# Shaping a minibinder against inositol diphosphatase DSP1

The target is inositol diphosphatase DSP1 from the grasses (Poaceae).

Target sequence: MRQEATCSLVLTQDAQHRKNQPPLAEEDDDRDHTDDAMPPPCSILLRQEEGEATAAAAGEGLLVPPLNFAMVDHGVYRSGFPDISNLPFVESLRLRSVLCLCPEPYPEANQEFLRAHGIRLFQFGIDGSKEPFVNIPEDRIREALKVVLDVANHPVLIHCKRGKHRTGCVVGCLRKLQRWCLTSIFDEYQRFAAAKARVSDLRFMELFDISSLKHLPASFSC

Starting minibinder: MIDKVKKYFKDKEVLKYILENREAFEKYLEKLLEDADGNPEDLERQVQIYEDNFQLIKKIQGR

Co-folded model of the target and the binder:
């Protein structure tokens, strides 16, 4: 019972609900959790604001994100494959790394961009096989997750071709490590895959074994 | 073809931003239309993803 629905409610409703608690035990800070108010300043945010407020101005013009771009978590983004028109937007994300899930050689223009900005490329290619012959290599997903779980790689952009299936499997397995209910994991996957959603991806995420990764921290709060 | 997707935007701030940057967004919208492959449900969801991330996108644009 404490699975999908309850987990989701706790994650979102608890943040608002906590201010009514009789247990003054959490008053070790009276804290509203760092999201909201003013956490003990993770002063890092303040320093970053000061230093980087005008990065986009150097490349004047509209910044266009890659298809299906979204934030997954603090320091973790997802998208489809960035093309040359997206690179100014990608530059402004201040990435430390890119995790590419496509097996094809990374395009030379994109490689040069990553080198010029000191961005590390991790490429764990997963075949884009079509149903019914989809075979998602669990070990490759596990390797990709180790990259995402290591905050030294953040900010990280996870991408595949369209940002739906392979990216969705990695993100969904991350959510499993974060103890999300399967219903919430599937809802997030389906938001991106939509009419292209694949039953084999959902089954993969449901069956993915997290036991070898449970020792790694999966919380990326500042 | 902004006019073809205009109805899917629910946030007036987002729609205003897009209309002010029409030429750049037409190229982006061409990619959305191609990815949706004639499926209106997919197109609407891609617009929702953009709107859900708009504040981040605007923050990056305004840097």
């Amino acid at each position: 019972m404490r699975q999908e629905a309850t987990c989701s409610l706790v994650l979102t409703q608890d943040a608002q609900h906590r201010k009514n608690q009789p247990p003054l035990a959490e008053e070790d800070d009276d804290r509203d959790h760092t999201d909201d108010a003013m956490p003990p300043p993770c002063s890092i945010l303040l320093r970053q604001e000061e230093g980087e407020a005008t990065a986009a101005a150097a490349g004047e013009g509209l910044l266009v994100p890659p298809l299906n771009f979204a934030m997954v978590d603090h320091g973790v983004y997802r998208s489809g494959f960035p093309d040359i028109s997206n690179l100014p937007f990608v530059e402004s994300l201040r990435l430390r790394s890119v995790l590419c899930l496509c097996p094809e050689p990374y395009p030379e223009a994109n490689q040069e961009f990553l080198r010029a900005h000191g961005i590390r490329l991790f490429q764990f290619g997963i075949d884009g096989s079509k149903e019914p012959f989809v075979n998602i290599p669990e070990d490759r997903i596990r390797e990709a997750l180790k990259v995402v779980l290591d905050v030294a790689n953040h900010p990280v952009l996870i991408h595949c071709k369209r940002g739906k299936h392979r990216t969705g499997c990695v993100v969904g397995c991350l959510r499993k490590l974060q103890r999300w209910c399967l219903t919430s994991i599937f809802d997030e996957y389906q938001r991106f895959a939509a009419a292209k959603a694949r039953v084999s991806d959902l089954r993969f995420m449901e069956l993915f074994d997290i036991s070898s990764l449970k020792h790694l921290p999966a919380s990326f709060s500042c | 073809m902004i006019d073809k997707v205009k109805k899917y935007f629910k946030d007036k701030e987002v729609l205003k931003y897009i209309l002010e940057n029409r030429e750049a967004f037409e190229k982006y919208l061409e990619k959305l239309l191609e990815d949706a492959d004639g499926n209106p449900e997919d197109l609407e969801r891609q617009v929702q993803i953009y709107e859900d991330n708009f504040q981040l996108i605007k923050k990056i644009q305004g840097r």

All structures and binding effects described here are computed predictions, not laboratory measurements.

## Helix 3 and the middle of helix 4

The first mutant changes the binder by Asn21Arg/Lys31Arg/Leu32Arg/Asn53Trp, and the modelled interface deteriorates sharply. In the starting design, Leu32 on helix 3 rests against target Leu67, while Asn53 on helix 4 hydrogen-bonds to the backbone of target Phe69 and Met71. Added charge and bulk may disrupt these sites, but the mutant cannot be placed reliably, and no single substitution can be blamed.

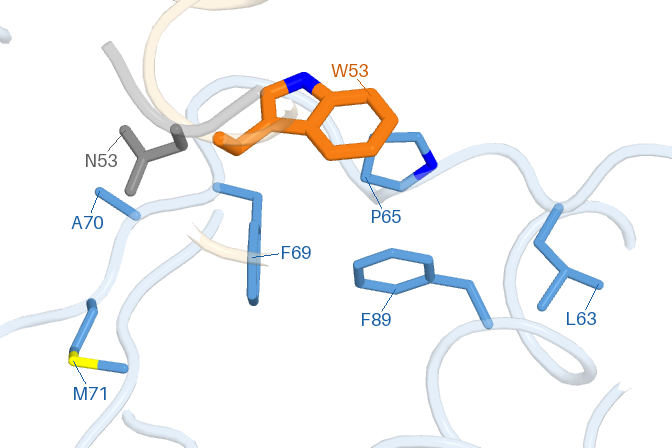
Asn53Trp laid onto the starting pose, with the old side chain gray, the new one orange, and target residues including Phe69, Ala70 and Met71 blue. Throughout, dashed lines are the polar contacts of just the one model drawn; only those that persist from model to model count as bonds in the text.

With Asn53Leu alone, the modelled interaction gets weaker. Leucine reaches target Pro65 and Phe69 as the binder shifts, but its side chain cannot form hydrogen bonds. Hydrophobic contact seems a poor exchange for an amide that pairs with the target's backbone.

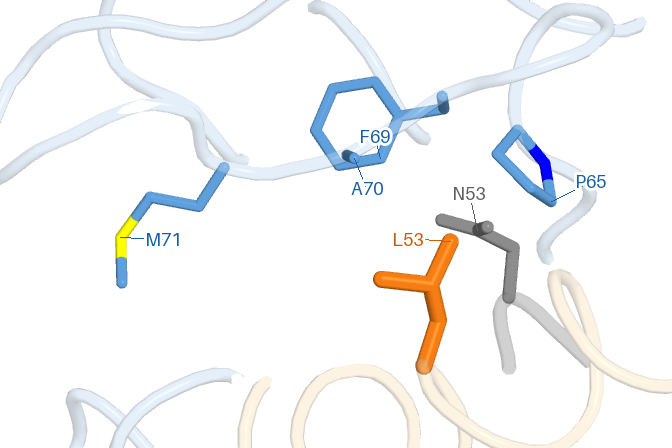
Asn53Leu beside target Pro65, Phe69, Ala70 and Met71.

Next comes Asp35Ser/Lys59Arg, and the modelled interface improves. On helix 3, Ser35 gives up aspartate's salt bridges to target Arg162 and Lys164 and its contact with Leu67, but keeps a backbone hydrogen bond to target Lys196. Binder Ala36 now bonds to that lysine too, while Arg59 on helix 4 only grazes target Glu27. Better backbone seating may outweigh the lost charge pairs, though neither substitution is tested alone. This mutant becomes the parent, the design on which further changes are made and judged.

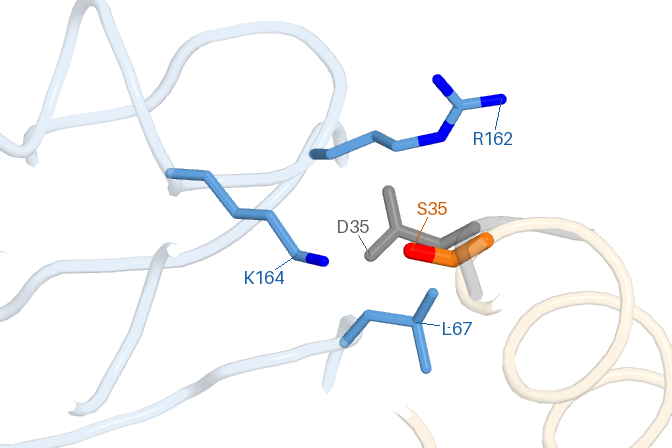
Asp35Ser near target Leu67, Arg162 and Lys164, with the old binder laid onto the new pose.

Asn53Ser/Arg63Asn makes the modelled interaction much weaker. The binder's terminal residue 63 has no lasting contact before or after. Ser53 lies against target Pro65, Phe69 and Phe89 in a shifted pose, without asparagine's hydrogen bonds. Serine is polar, but may be too short to reach the same backbone atoms.

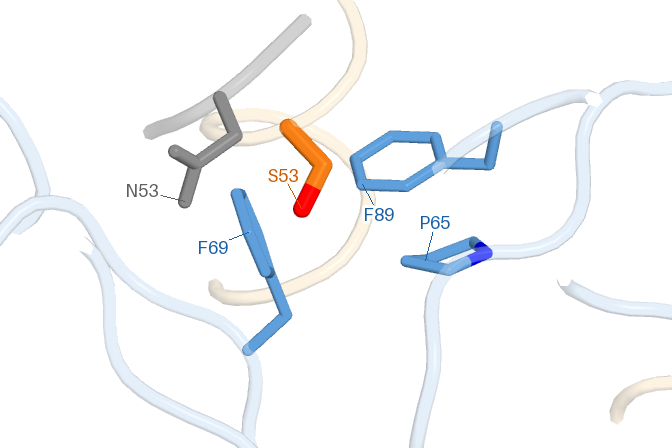
Asn53Ser near target Pro65, Phe69 and Phe89, with the old binder laid onto the new pose.

## The ends of the contact helices

Near the tip of helix 4, Gln61His gives a weaker modelled interaction. Glutamine hydrogen-bonds to the backbone of target Leu63, whereas histidine bonds to that of Leu62 and also touches Phe89. Farther away, binder Ala36 loses its bond to target Lys196, suggesting that accommodating the rigid ring has a cost elsewhere.

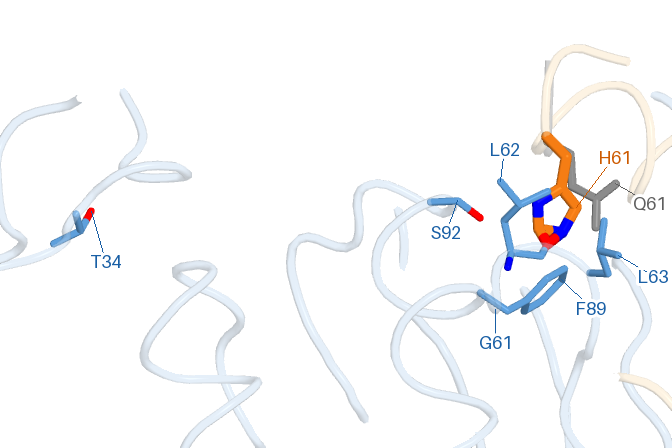
Gln61His among target Gly61, Leu62, Leu63 and Phe89.

When helix 3 takes Glu34Tyr, the modelled interface deteriorates badly. The glutamate has no stable partner, and tyrosine only brushes target Arg162. However, binder Ser35 and Ala36 lose their backbone bonds to target Lys196, so the damage may come through the neighbours.

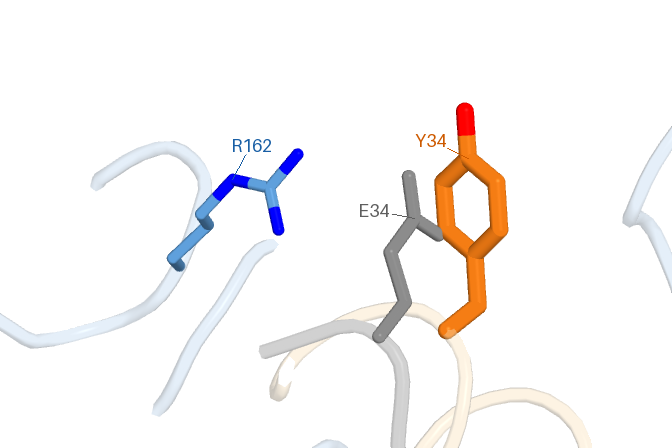
Glu34Tyr next to target Arg162.

Asn39Ser/Glu41Leu/Gln46His/Ile57Met leaves the modelled interaction far weaker. Along the parent's helix 4, Glu41 meets target Ala194 and Ala195, Gln46 meets target Asn68, and Ile57 nestles among target Pro65, Phe69 and Phe89. All these sites change together, and with no dependable pose for the mutant, the cause stays unresolved.

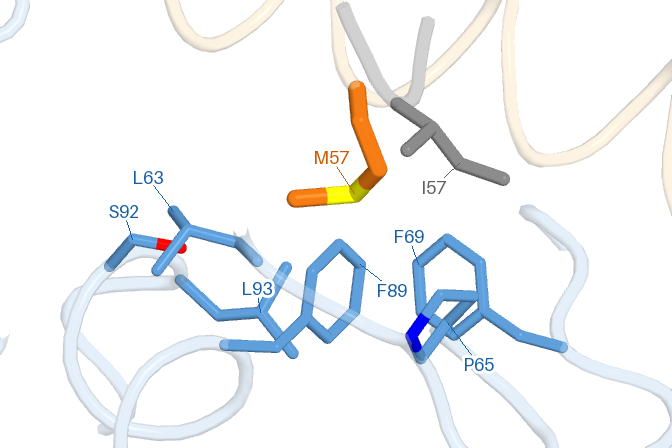
Ile57Met laid onto the parent's pose, near target Pro65, Phe69 and Phe89.

With Asn39Ala/Glu41Gln, the modelled interface deteriorates severely. Binder loop residue 39 loses its faint touch on target Ala195, and residue 41 leaves target Ala194 and Ala195. The binder also shifts, drawing its Tyr28 and Lys31 off target Leu67. Glutamine is about the size of glutamate, so the lost charge or an altered loop shape is a likelier cause than crowding.

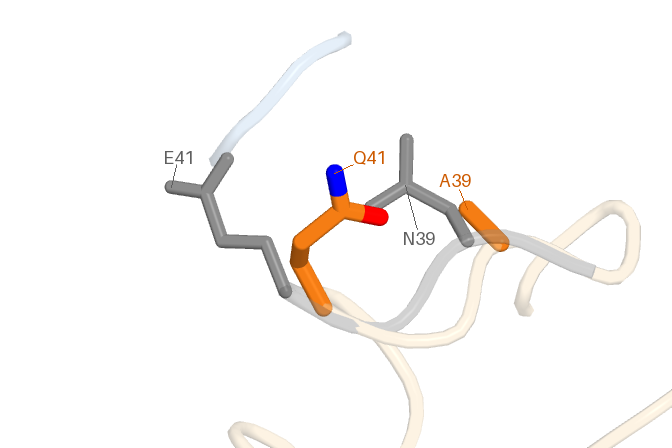
Glu41Gln and Asn39Ala, with the old binder laid onto the new pose.

## The target's basic patch and hydrophobic surfaces

The modelled interaction of the Ala24Phe/Ser35Asp/Asp42Trp/Arg63Tyr mutant gets much weaker. The parent's Asp42, early in helix 4, forms salt bridges with target Lys164 and Lys196 and hydrogen-bonds to the backbone of Ala195. A bulky, neutral tryptophan is a plausible culprit, but it arrives with other changes and no trustworthy pose emerges.

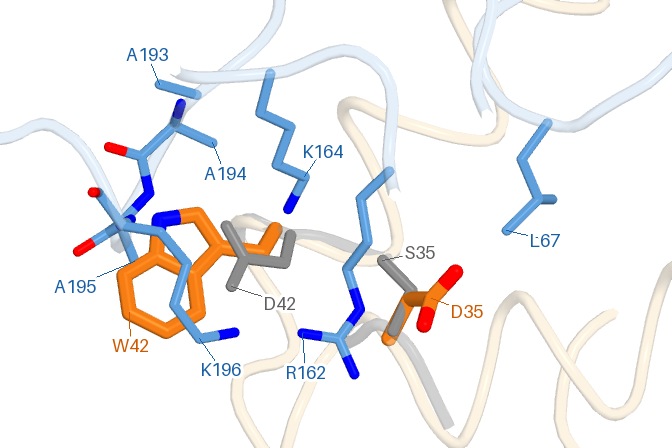
Asp42Trp and Ser35Asp laid onto the parent's pose, near target Arg162, Lys164, Ala195 and Lys196.

Ser35Asp/Ile60Arg leaves the modelled interface about as good as the parent's, and is not kept. Asp35 recovers its salt bridges to target Arg162 and Lys164, while binder Asp42 loses its own to Lys164. Late in helix 4, Arg60 retains isoleucine's contacts with target Phe89, Ser92 and Leu93, loses Phe69, and bonds to the Ser92 backbone. Gains and losses may cancel.

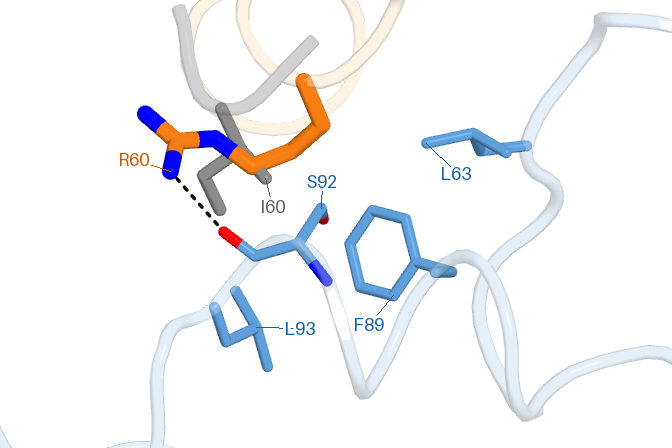
Ile60Arg near target Phe89, Ser92 and Leu93, with the old binder laid onto the new pose.

Under Tyr28Phe/Lys31His/Gln48Ile/Arg63Tyr, the modelled interface deteriorates greatly. On helix 3, Phe28 holds target Val64 but lets go of Leu67, and His31 lacks lysine's salt bridge to target Asp83. Binder residue 48 stays out of contact, while Tyr63 finds target Leu62. The shifted binder also loses its backbone bonds to target Lys196, so a loosened helix 3 may explain the result.

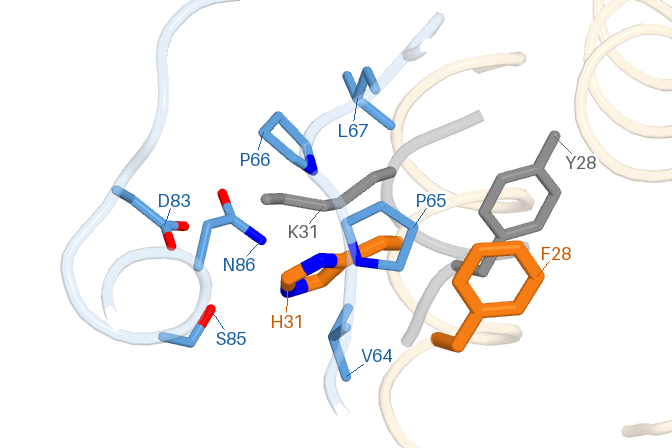
Tyr28Phe and Lys31His facing target Val64, Leu67 and Asp83.

Lys58Met, on helix 4, makes the modelled interaction stronger and joins the parent. Neither side chain engages the target steadily. Elsewhere, binder Asp42 loses some contact with target Ala195, and binder Asn53 loses its bond to target Met71. The contacts do not explain this gain.

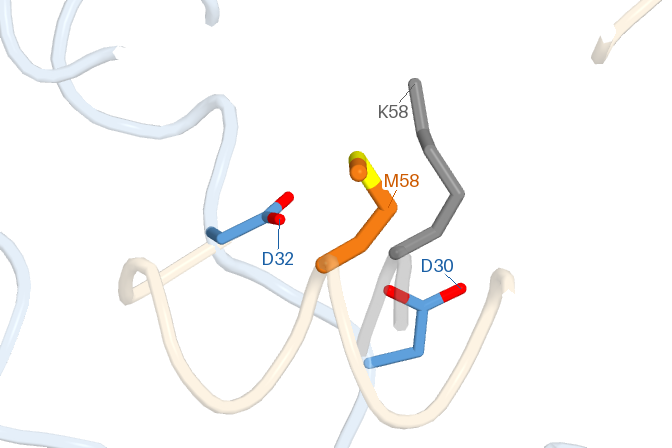
Lys58Met with target Asp30 and Asp32.

With Phe25Tyr/Lys27Arg/Leu43Ala/Ile60Leu, the modelled interface improves, and all four are carried forward. On helix 3, Tyr25 adds target Pro65 to its contacts with Leu62 and Val64, while Arg27 drops a salt bridge to target Asp83. Binder residue 43 remains off the interface, and Leu60 keeps target Phe89, Ser92 and Leu93 but not Phe69. As the pose adjusts, binder Tyr28 also reaches Pro65, and binder Asn53 regains its bond to Met71. Aromatic rings stack well on proline, which may help, but the credit belongs to the set.

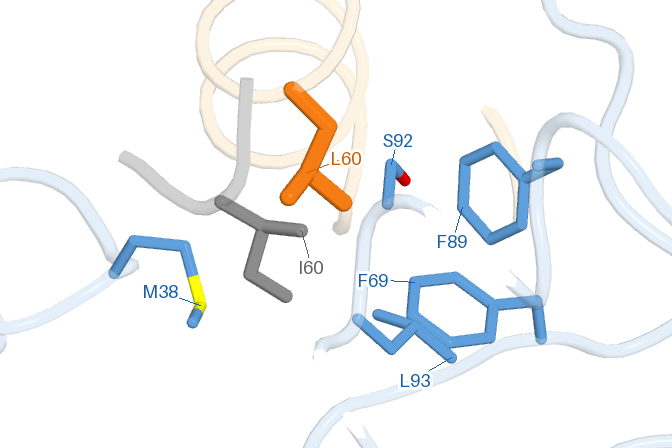
Ile60Leu among target Phe69, Phe89, Ser92 and Leu93.

## Along the target loop from Leu62 to Asn68

Asn21Gly, in the loop before helix 3, leaves the modelled interaction essentially unchanged and is not retained. Glycine keeps little of asparagine's contact with target Leu62. Binder Tyr17 now leans on that leucine and binder Tyr25 bonds to the backbone of target Leu63, which may compensate.

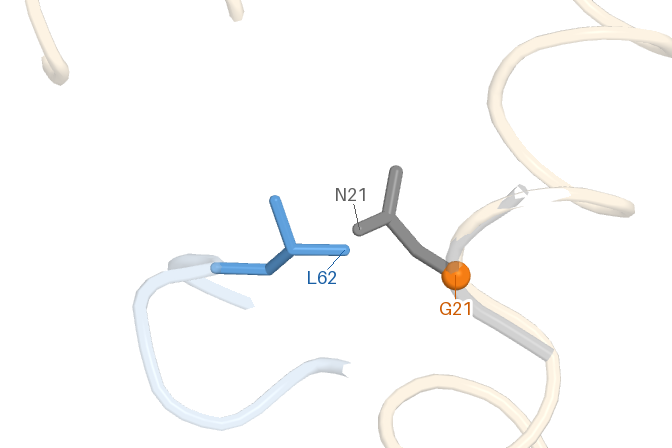
Asn21Gly beside target Leu62, with the old binder laid onto the new pose.

After Gln46Ala on helix 4, the modelled interaction gets far weaker. Glutamine lies against target Asn68 and hydrogen-bonds to it, and alanine does neither. The binder moves, breaking the links from its Lys31 to target Asp83 and from its Ser35 to target Lys196. Gln46 therefore appears to help align the wider interface.

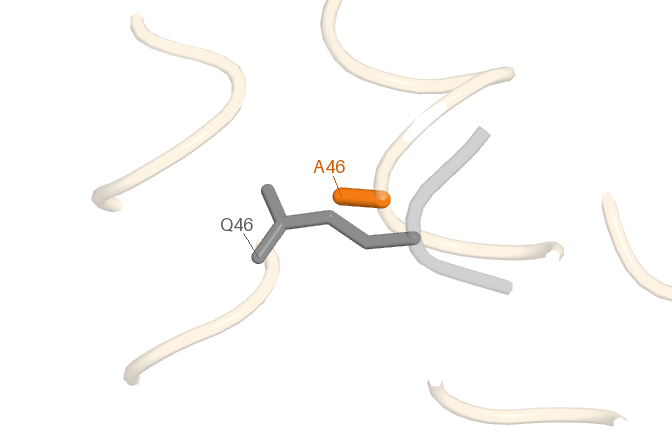
Gln46Ala, with the old binder laid onto the new pose.

Tyr17Gln/Tyr28Gly/Arg45Phe/Tyr50Phe causes the modelled interface to deteriorate steeply. The parent's Tyr17, on helix 2, only skims target Leu62, but its Tyr28 covers target Val64, Pro65 and Leu67. Its Arg45 lies along target Arg191 and Ala194, and its Tyr50 meets Pro65. Glycine removes a broad ring and tends to destabilize helices, making it a suspect, although the mutant's placement is too uncertain to tell.

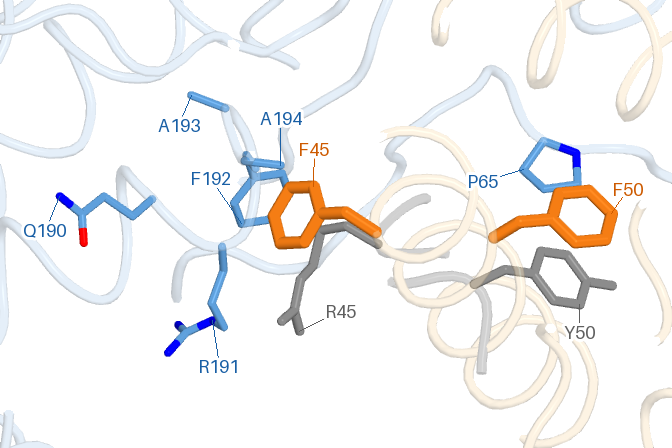
Arg45Phe and Tyr50Phe laid onto the parent's pose, near target Pro65, Arg191 and Ala194.

## Helix 4 and the target patch around Phe89

For Asp37Leu/Tyr50Arg/Arg59Lys/Leu60Val, the modelled interaction gets much weaker. The parent's loop residue Asp37 hardly reaches target Lys196, and its Arg59 has no regular partner. Arg50 puts a charge where a ring met target Pro65, and Val60 shortens the side chain facing target Phe89 and Leu93. Either could hurt, but no reliable complex is available to show how.

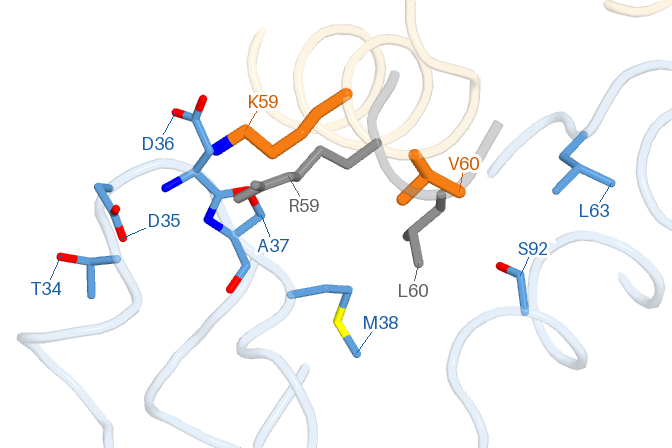
Leu60Val and Arg59Lys laid onto the parent's pose, near target Met38, Leu63 and Ser92.

With Arg59Asp/Leu60Gln, the modelled interface holds roughly steady, and the parent stays. Binder residue 59 remains unengaged despite its reversed charge. Gln60 loses target Leu93 but still touches Phe89 and Ser92, and hydrogen-bonds to the serine. This site seems able to accept a long polar side chain.

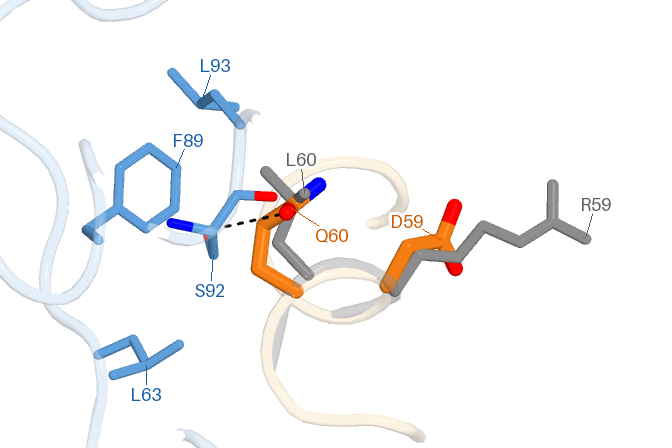
Leu60Gln and Arg59Asp near target Phe89, Ser92 and Leu93, with the old binder laid onto the new pose.

## What DSP1 wants from a binder

The best design carries Phe25Tyr/Lys27Arg/Asp35Ser/Leu43Ala/Lys58Met/Lys59Arg/Ile60Leu. Its modelled interaction is far stronger than the starting design's, and its interface is predicted with confidence.

Final sequence: MIDKVKKYFKDKEVLKYILENREAYERYLEKLLESADGNPEDAERQVQIYEDNFQLIMRLQGR

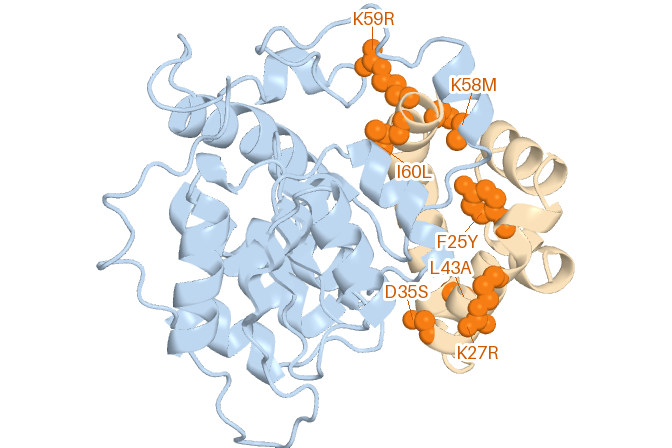
The whole final complex, with the target pale blue, the binder pale orange, and side chains that differ from the start as orange spheres.

The predictions favor aromatic and aliphatic cover for the target's Leu62 to Leu67 stretch, supplied by binder Tyr25, Tyr28, Leu32 and Tyr50. Binder Ile57 and Leu60 extend that cover to the patch around target Phe89. Position 60 looks adaptable, since arginine and glutamine each appear in mutants that match their parent.

They also favor amide side chains along helix 4: Gln46 for target Asn68, Asn53 for the backbone of target Phe69 and Met71, and Gln61 for the backbone of target Gly61 and Leu63. The evidence is clearest here, because a single substitution at each position weakens predicted binding.

Among charged contacts, the favored arrangement pairs binder Asp42 with target Lys164 and Lys196, and binder Lys31 with target Asp83, while the backbone of binder Ser35 holds Lys196. Extra salt bridges do not necessarily help. The predictions argue against replacing the helix 4 amides or putting tyrosine at binder position 34. Less directly, the combined mutants warn against stripping rings from the hydrophobic face or disturbing the binder's turn from Asn39 to Asp42.